The target is shikimate kinase from an unclassified Helicobacter.

Target sequence: MSNNIVLIGFMGAGKTTIGREVAKLCNSMLFDTDKMIEANYDMSVNEIFGRFGEEYFRECEVNLCNFIRDNVKNAVISTGGGIPMRYNLKKLGVVFYLKAPLEALIERVEDDTINMRPLFSRFEIIGDLYNDRIREYEVQADYIINALDDISEISNKIYSYIKGN

Starting binder: MKKRIVIQLFLSLDDDGKKFSATVQTLEQPEDADPEDEESLELLDTQNMKLTKKELKKFEKDAEKKYGEDVPFLIRFVR

Folding the sequences together gives this model.
């Protein structure tokens, strides 16, 4: 057992923010899979996806997960939202799913509400992506955490689960 | 052969859910080509931006003003 804390969930669920606080509580280090890949390419994930395609990016994610499995222990891992579709993250450590309804994740976006209705029709694709992923998040989760709670409440809850084992 | 502009957006929602991170590609293709036919698309420009929902809507309208109301958008969510 690698004793890693692995955070999964859809985009906007606060995985990196929560992971930073959990790492602080545990006197540990945060590993953000998206940031690690971006560092290797000196490009954003969106740019890698756009330039090299989705399959290439997903292979980068799988390769990084294998590296973490083999080389990283006692860390907090914030994972890209698509990784569970291609990799069994229980191999990396104890998996916490930061769960929220899609509409709550989207409502976190700061905006002027006047213009949201036409833009929202274009997020029908994001709803399909969300629905495709939530089953696998639940399958891979050792624990499911309400992502809508305060950051400190979420972080302390994760810490208490780890301390109780 | 007459060509048209296609706007491709690669979007992800930031970790805190407040803004979209967008990579915006301005592409061109023959006017009679399928907008999703990747082999017909030729990259003209790439821009990176962070946008609220309101700003993304304004970006769409600005593109329609610049390239025509029927400019094709290809939208892909990343992550």
């Amino acid at each position: 057992m690698s004793n890693n804390i692995v955070l999964i969930g859809f985009m906007g669920a606060g995985k990196t923010t929560i992971g930073r606080e959990v790492a602080k509580l545990c006197n540990s280090m945060l590993f953000d899979t998206d940031k690690m890949i971006e560092a290797n390419y000196d490009m954003s994930v969106n740019e890698i996806f756009g330039r090299f395609g989705e399959e290439y990016f997903r292979e980068c994610e799988v390769n990084l997960c294998n590296f973490i499995r083999d080389n990283v222990k006692n860390a907090v891992i914030s994972t890209g939202g698509g990784i569970p579709m291609r990799y069994n993250l229980k191999k990396l450590g104890v998996v916490f799913y930061l769960k929220a309804p899609l509409e709550a994740l989207i409502e976190r976006v700061e905006d002027d509400t006047i213009n949201m209705r036409p833009l929202f029709s274009r997020f029908e694709i994001i709803g399909d992506l969300y629905n495709d992923r939530i089953r696998e998040y639940e399958v891979q989760a050792d624990y499911i955490i309400n992502a809508l709670d305060d950051i400190s409440e979420i972080s302390n809850k994760i810490y208490s689960y780890i301390k109780g084992n | 052969m007459k060509k048209r502009i296609v706007i491709q957006l690669f979007l992800s929602l930031d970790d805190d859910g407040k803004k979209f991170s967008a990579t915006v590609q301005t592409l061109e293709q023959p006017e009679d080509a399928d907008p999703e036919d990747e082999e017909s698309l030729e990259l003209l420009d790439t821009q990176n931006m962070k946008l609220t929902k309101k700003e993304l809507k304004k970006f769409e309208k600005d593109a329609e003003k610049k390239y025509g109301e029927d400019v094709p958008f290809l939208i892909r969510f990343v992550r």

All structures and binding outcomes here were predicted by computation, and none was measured.

The first trial, S12N+A33E+E60M, left predicted affinity about the same. Neither the starting binder nor the variant had a reliable placement on the target, so little could be learned about these strand, loop and helix positions.

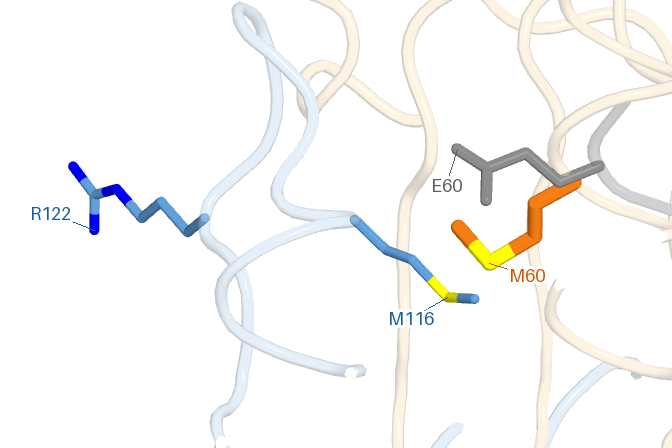
E60M near target M116 and R122, with the old side chain gray, the new one orange and target residues blue. Dashes in these pictures mark polar contacts in a single prediction; the text counts only contacts that most of the models share.

With K54R in the binder's helix, the computed binding verdict was steady. The mutation kept the positive charge, and the binder still had no convincing pose.

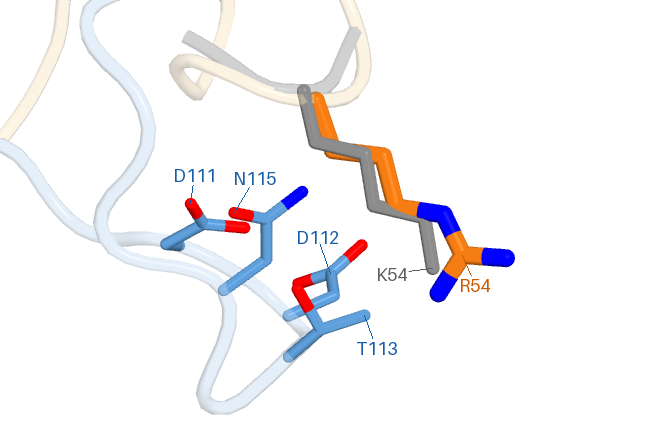
K54R near target D111, D112, T113 and N115.

Given T23F, the binder was expected to bind far better. A credible complex emerged, with the new ring on the second strand lying against target N46, E47, G50 and R51. Glycine leaves room on a helix surface, and phenylalanine probably covered that space as the small threonine could not. This variant became the parent sequence.

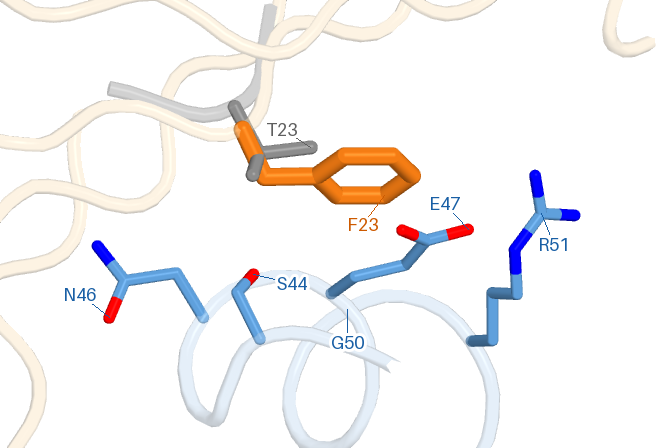
T23F with target S44, N46, E47, G50 and R51.

For I75M, the predicted outcome was essentially unchanged affinity. This fourth-strand residue moved from target L119 to R122 and F123, while binder E64 lost a salt bridge to target R117. One hydrophobic contact seemed to replace another, and I75 was kept.

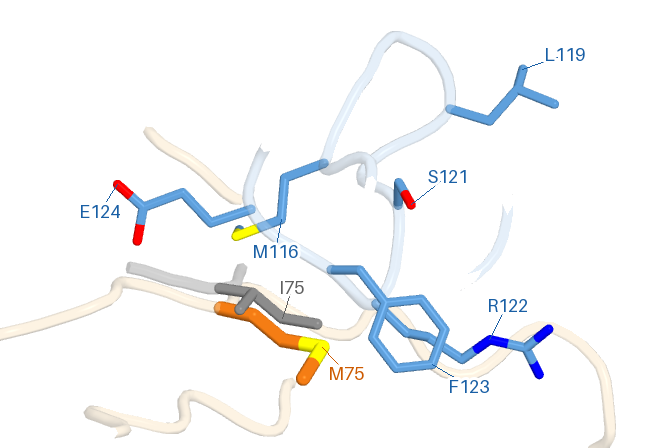
I75M with target L119, R122 and F123.

Variant F77V, modelled against the target, showed no real change in affinity. On the fourth strand, phenylalanine had rested on target I126, and valine reached both I125 and I126. Binder K57 gained contact with target T113, while binder K53 left target V109.

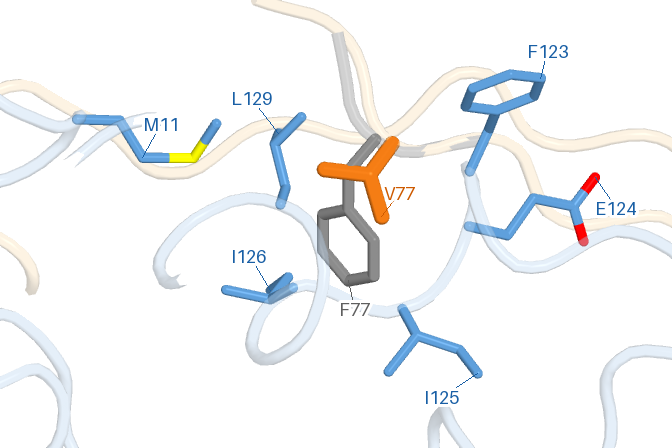
F77V with target I125, I126 and L129.

The predicted verdict on F77L was also steady. Leucine touched target I125 and L129 as well as I126, without a clear benefit. This nonpolar patch apparently accepted hydrophobic side chains of several sizes, and F77 stayed.

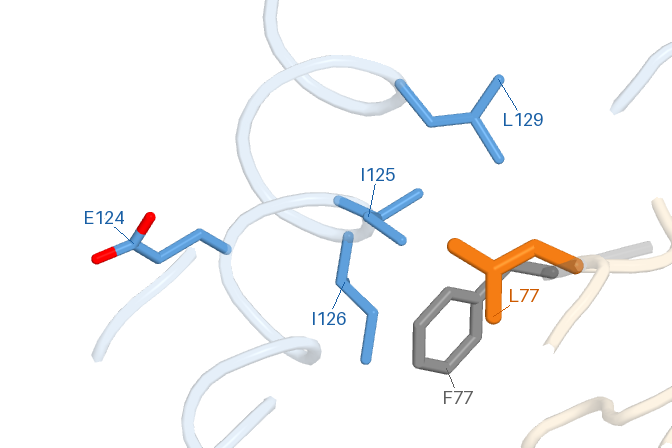
F77L with target I125, I126 and L129.

With S21D+F23T+P30E, the binder was expected to bind far worse, and it no longer had a dependable pose. In the parent sequence, the S21 backbone had hydrogen-bonded to target N46 and F23 had covered the adjoining helix, while P30 made no lasting contact. Removing the ring was the likeliest cause, though three second-strand residues changed together.

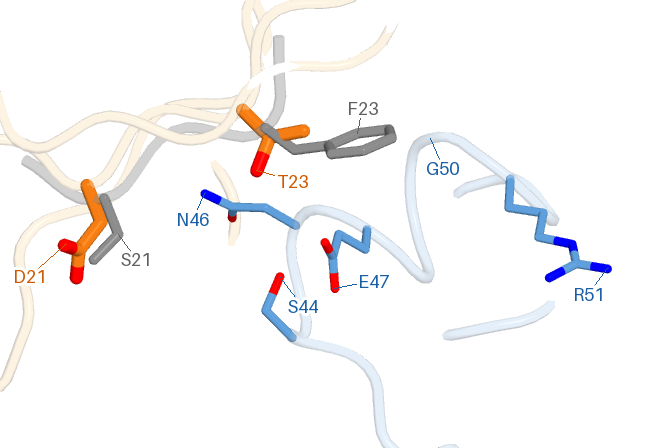
F23T and S21D with target N46, E47, G50 and R51.

For F23T+Q29E, the prediction was a large loss of affinity. The pose again became uncertain. Binder Q29 had made no consistent contact from the second strand, which pointed once more to the missing phenylalanine.

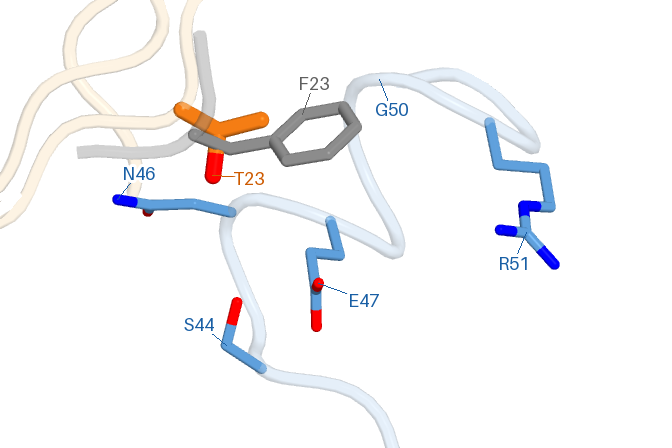
F23T with target N46, E47, G50 and R51.

Variant S12Y+K18D+F73I showed a large loss in modelled affinity. On the first strand, serine's hydrogen bond to target N46 gave way to a tyrosine that only grazed D34 and N46. Loop position 18 and fourth-strand position 73 were marginal contacts before and after. Binder N48 and R79 also lost contacts with target S44 and V45, respectively, despite new contacts elsewhere. Tyrosine may have been too bulky, but its effect was not isolated.

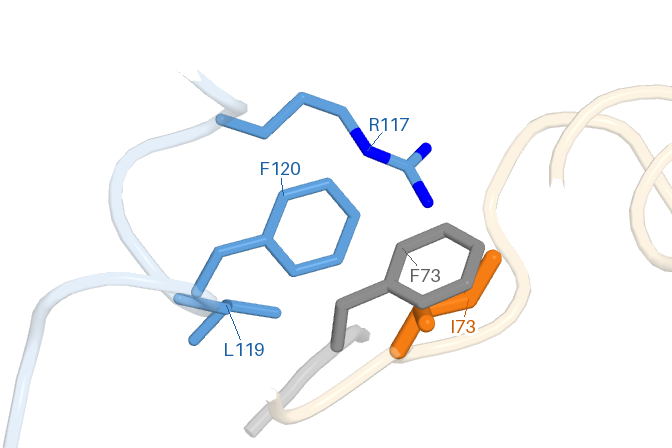
F73I near target R117, L119 and F120.

The computed verdict on F23T+K57D was much worse binding. Threonine still touched target N46 and E47 but did not reach G50 or R51. Helix position 57 went from no stable contact to brushing target M116. Binder S12, T46 and N48 lost their hydrogen bonds to target N46, R51 and S44, respectively, suggesting that the ring had steadied the polar contacts around it.

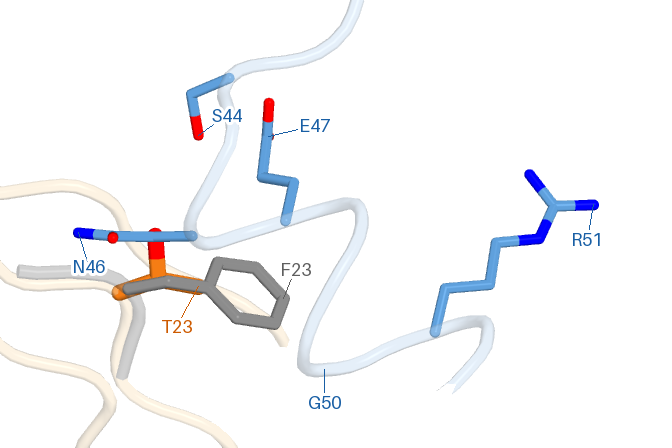
F23T with target S44, N46, E47, G50 and R51.

Given L13K+D15Y+I75V, the binder was predicted to bind far worse. Binder loop residue D15 had hydrogen-bonded to target G14 through T17, in the kinase's phosphate-binding loop, where backbone amides suit a carboxylate. Tyrosine lost that network, instead lying on target T17 and hydrogen-bonding to R20. On the first strand, lysine gave up leucine's packing on target M11, and V75 only skimmed target L119 and F123. Any of these losses could have contributed.

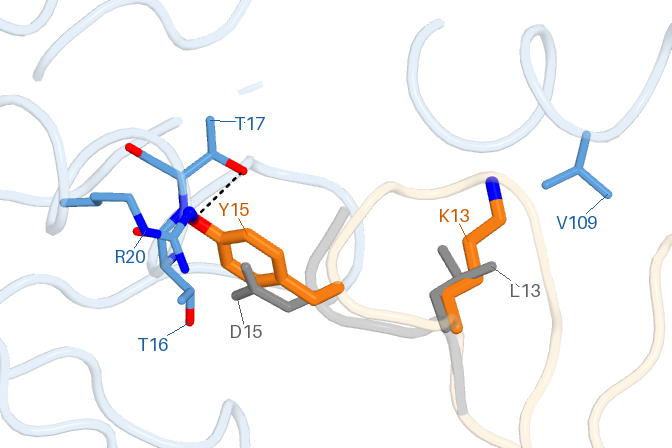
D15Y and L13K with target T16, T17, R20 and V109, the old binder overlaid on the new pose.

For S12L+D70M, the predicted outcome was a loss of affinity. Leucine could not keep serine's hydrogen bond to target N46, and binder N48 and R79 lost contacts nearby. The loop methionine packed on target L119 and F120, where aspartate had made no regular contact, and the fourth strand gained backbone hydrogen bonds. These additions apparently fell short, and as with tyrosine, a larger residue at 12 accompanied a worse prediction.

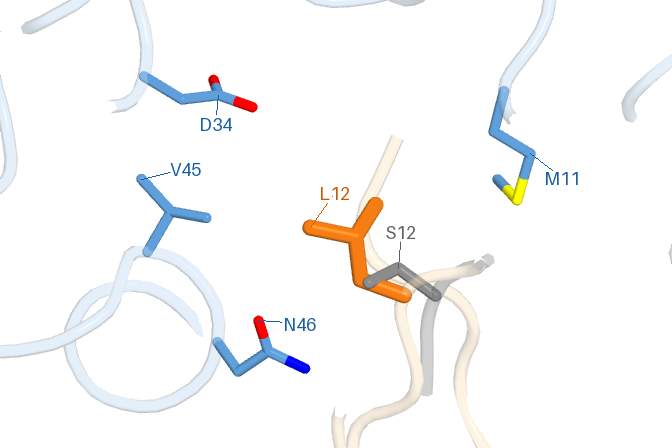
S12L with target D34, V45 and N46.

Variant L27F+E69K+R79D, modelled against the target, gained affinity. The terminal arginine had formed salt bridges with target D34 and E38. Aspartate instead paired with target R133 and hydrogen-bonded to the backbone of M11 and G81, while its own backbone engaged R58, G82 and R133. A short acid plausibly suited this pocket of amides and arginines. Neither strand residue F27 nor loop residue K69 held a persistent contact, so R79D was the probable, though unproven, source of the gain. All three entered the parent sequence.

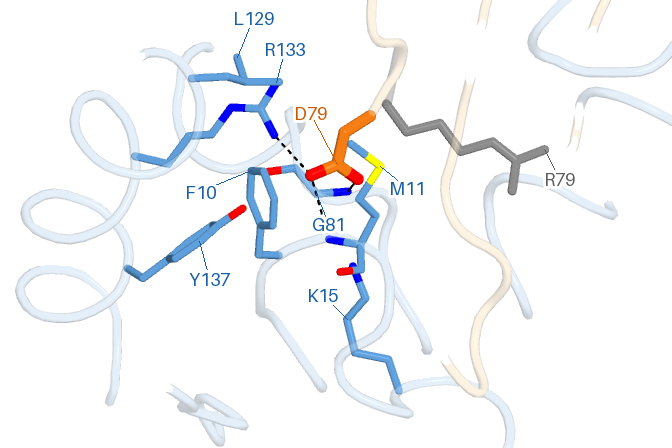
R79D with target M11, K15, G81 and R133.

The predicted verdict on G17M+K54Y+K57E was steady. Loop position 17 kept its backbone hydrogen bond to target V109 and added packing on G12 and R108. Position 54 kept its backbone bond to target D111, while position 57 traded packing on target M116 for glancing contacts. Binder D15, N48 and R76 each lost an interaction, so gains and losses may have cancelled. The mutations were not kept.

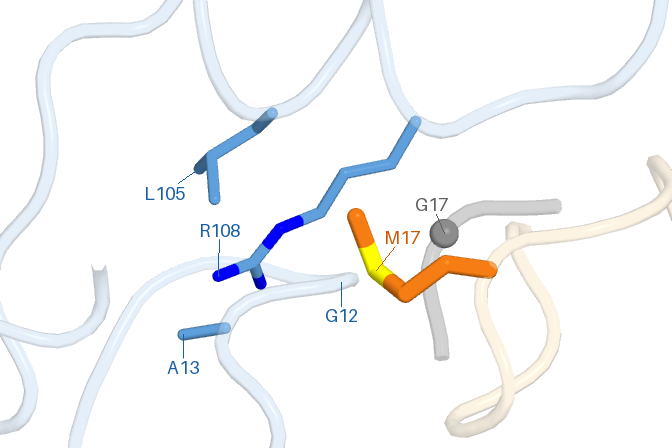
G17M with target G12, A13, L105 and R108.

With F10N+L13N+E55F, the binder was expected to bind worse. On the first strand, N10 touched target N46 but abandoned the ring's packing on F49 and G50. N13 stayed against target M11 and hydrogen-bonded to the G12 backbone, while helix position 55 remained without a settled contact. Binder T46 and N48 lost their hydrogen bonds to the target. Polar amides were probably poor substitutes for the two hydrophobic side chains.

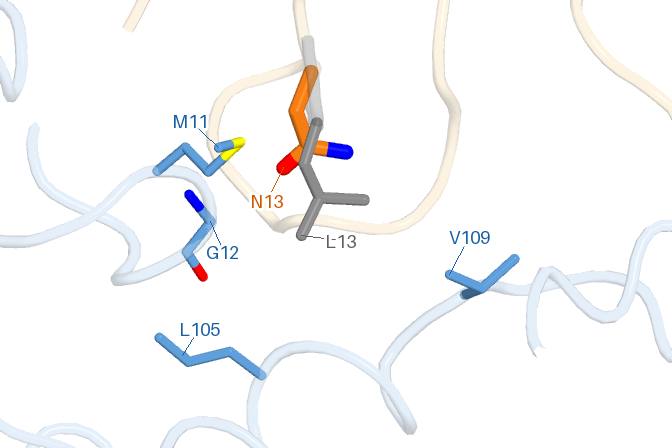
L13N with target M11, G12, L105 and V109.

For K19E+K53M, the prediction was a gain of affinity. Helix residue K53 had lain against target V109, D111 and F123. Methionine kept V109 and F123 and exchanged D111 for L119, placing an uncharged chain in nonpolar surroundings. Loop position 19 went from no sustained contact to lightly touching target V109. K53M offered the clearer explanation, although it was not tested alone, and both were kept.

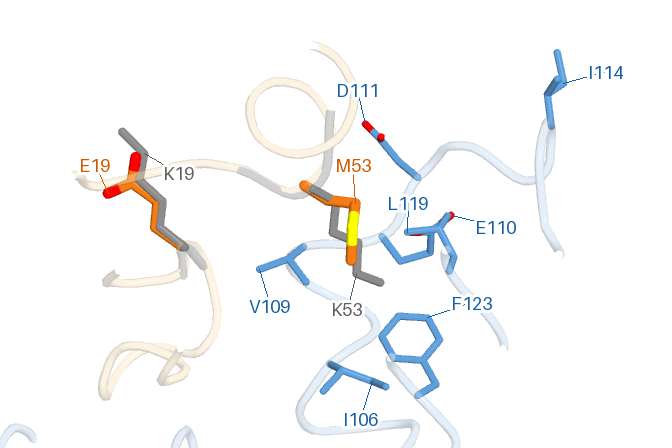
K53M and K19E with target V109, D111, L119 and F123.

The best design overall carried K19E+T23F+L27F+K53M+E69K+R79D. It had a confidently modelled interface and was predicted to bind far better than the start.

Final binder: MKKRIVIQLFLSLDDDGKEFSAFVQTFEQPEDADPEDEESLELLDTQNMKLTMKELKKFEKDAEKKYGKDVPFLIRFVD

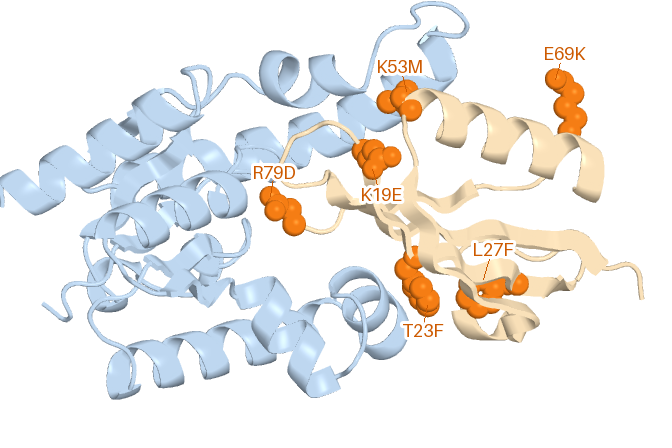
The final complex, with the target pale blue, the binder pale orange and side chains that differ from the start as orange spheres.

The predictions favor, above all, an aromatic ring at binder position 23 over target N46, E47, G50 and R51, the only gain traced to a single mutation. Around it, they favor binder F10 on target F49 and G50, a small hydrogen-bonding serine at 12 for target N46, and polar T46 and N48 facing target R51, S44 and E47.

On evidence from combined mutations, they also favor aspartates at binder position 15, against the target's G14 to T17 backbone, and at 79, beside target G81 and R133. Hydrophobic side chains suit binder position 13 on target M11 and position 53 against target V109, L119 and F123. Binder positions 75 and 77 tolerated the hydrophobic swaps tried singly, without a predicted benefit.

The predictions argue against threonine at binder position 23 and, less firmly, against bulk at 12, tyrosine at 15 and polar replacements at 10 and 13. Extra peripheral packing did not improve predicted binding when established hydrogen bonds were lost along with it.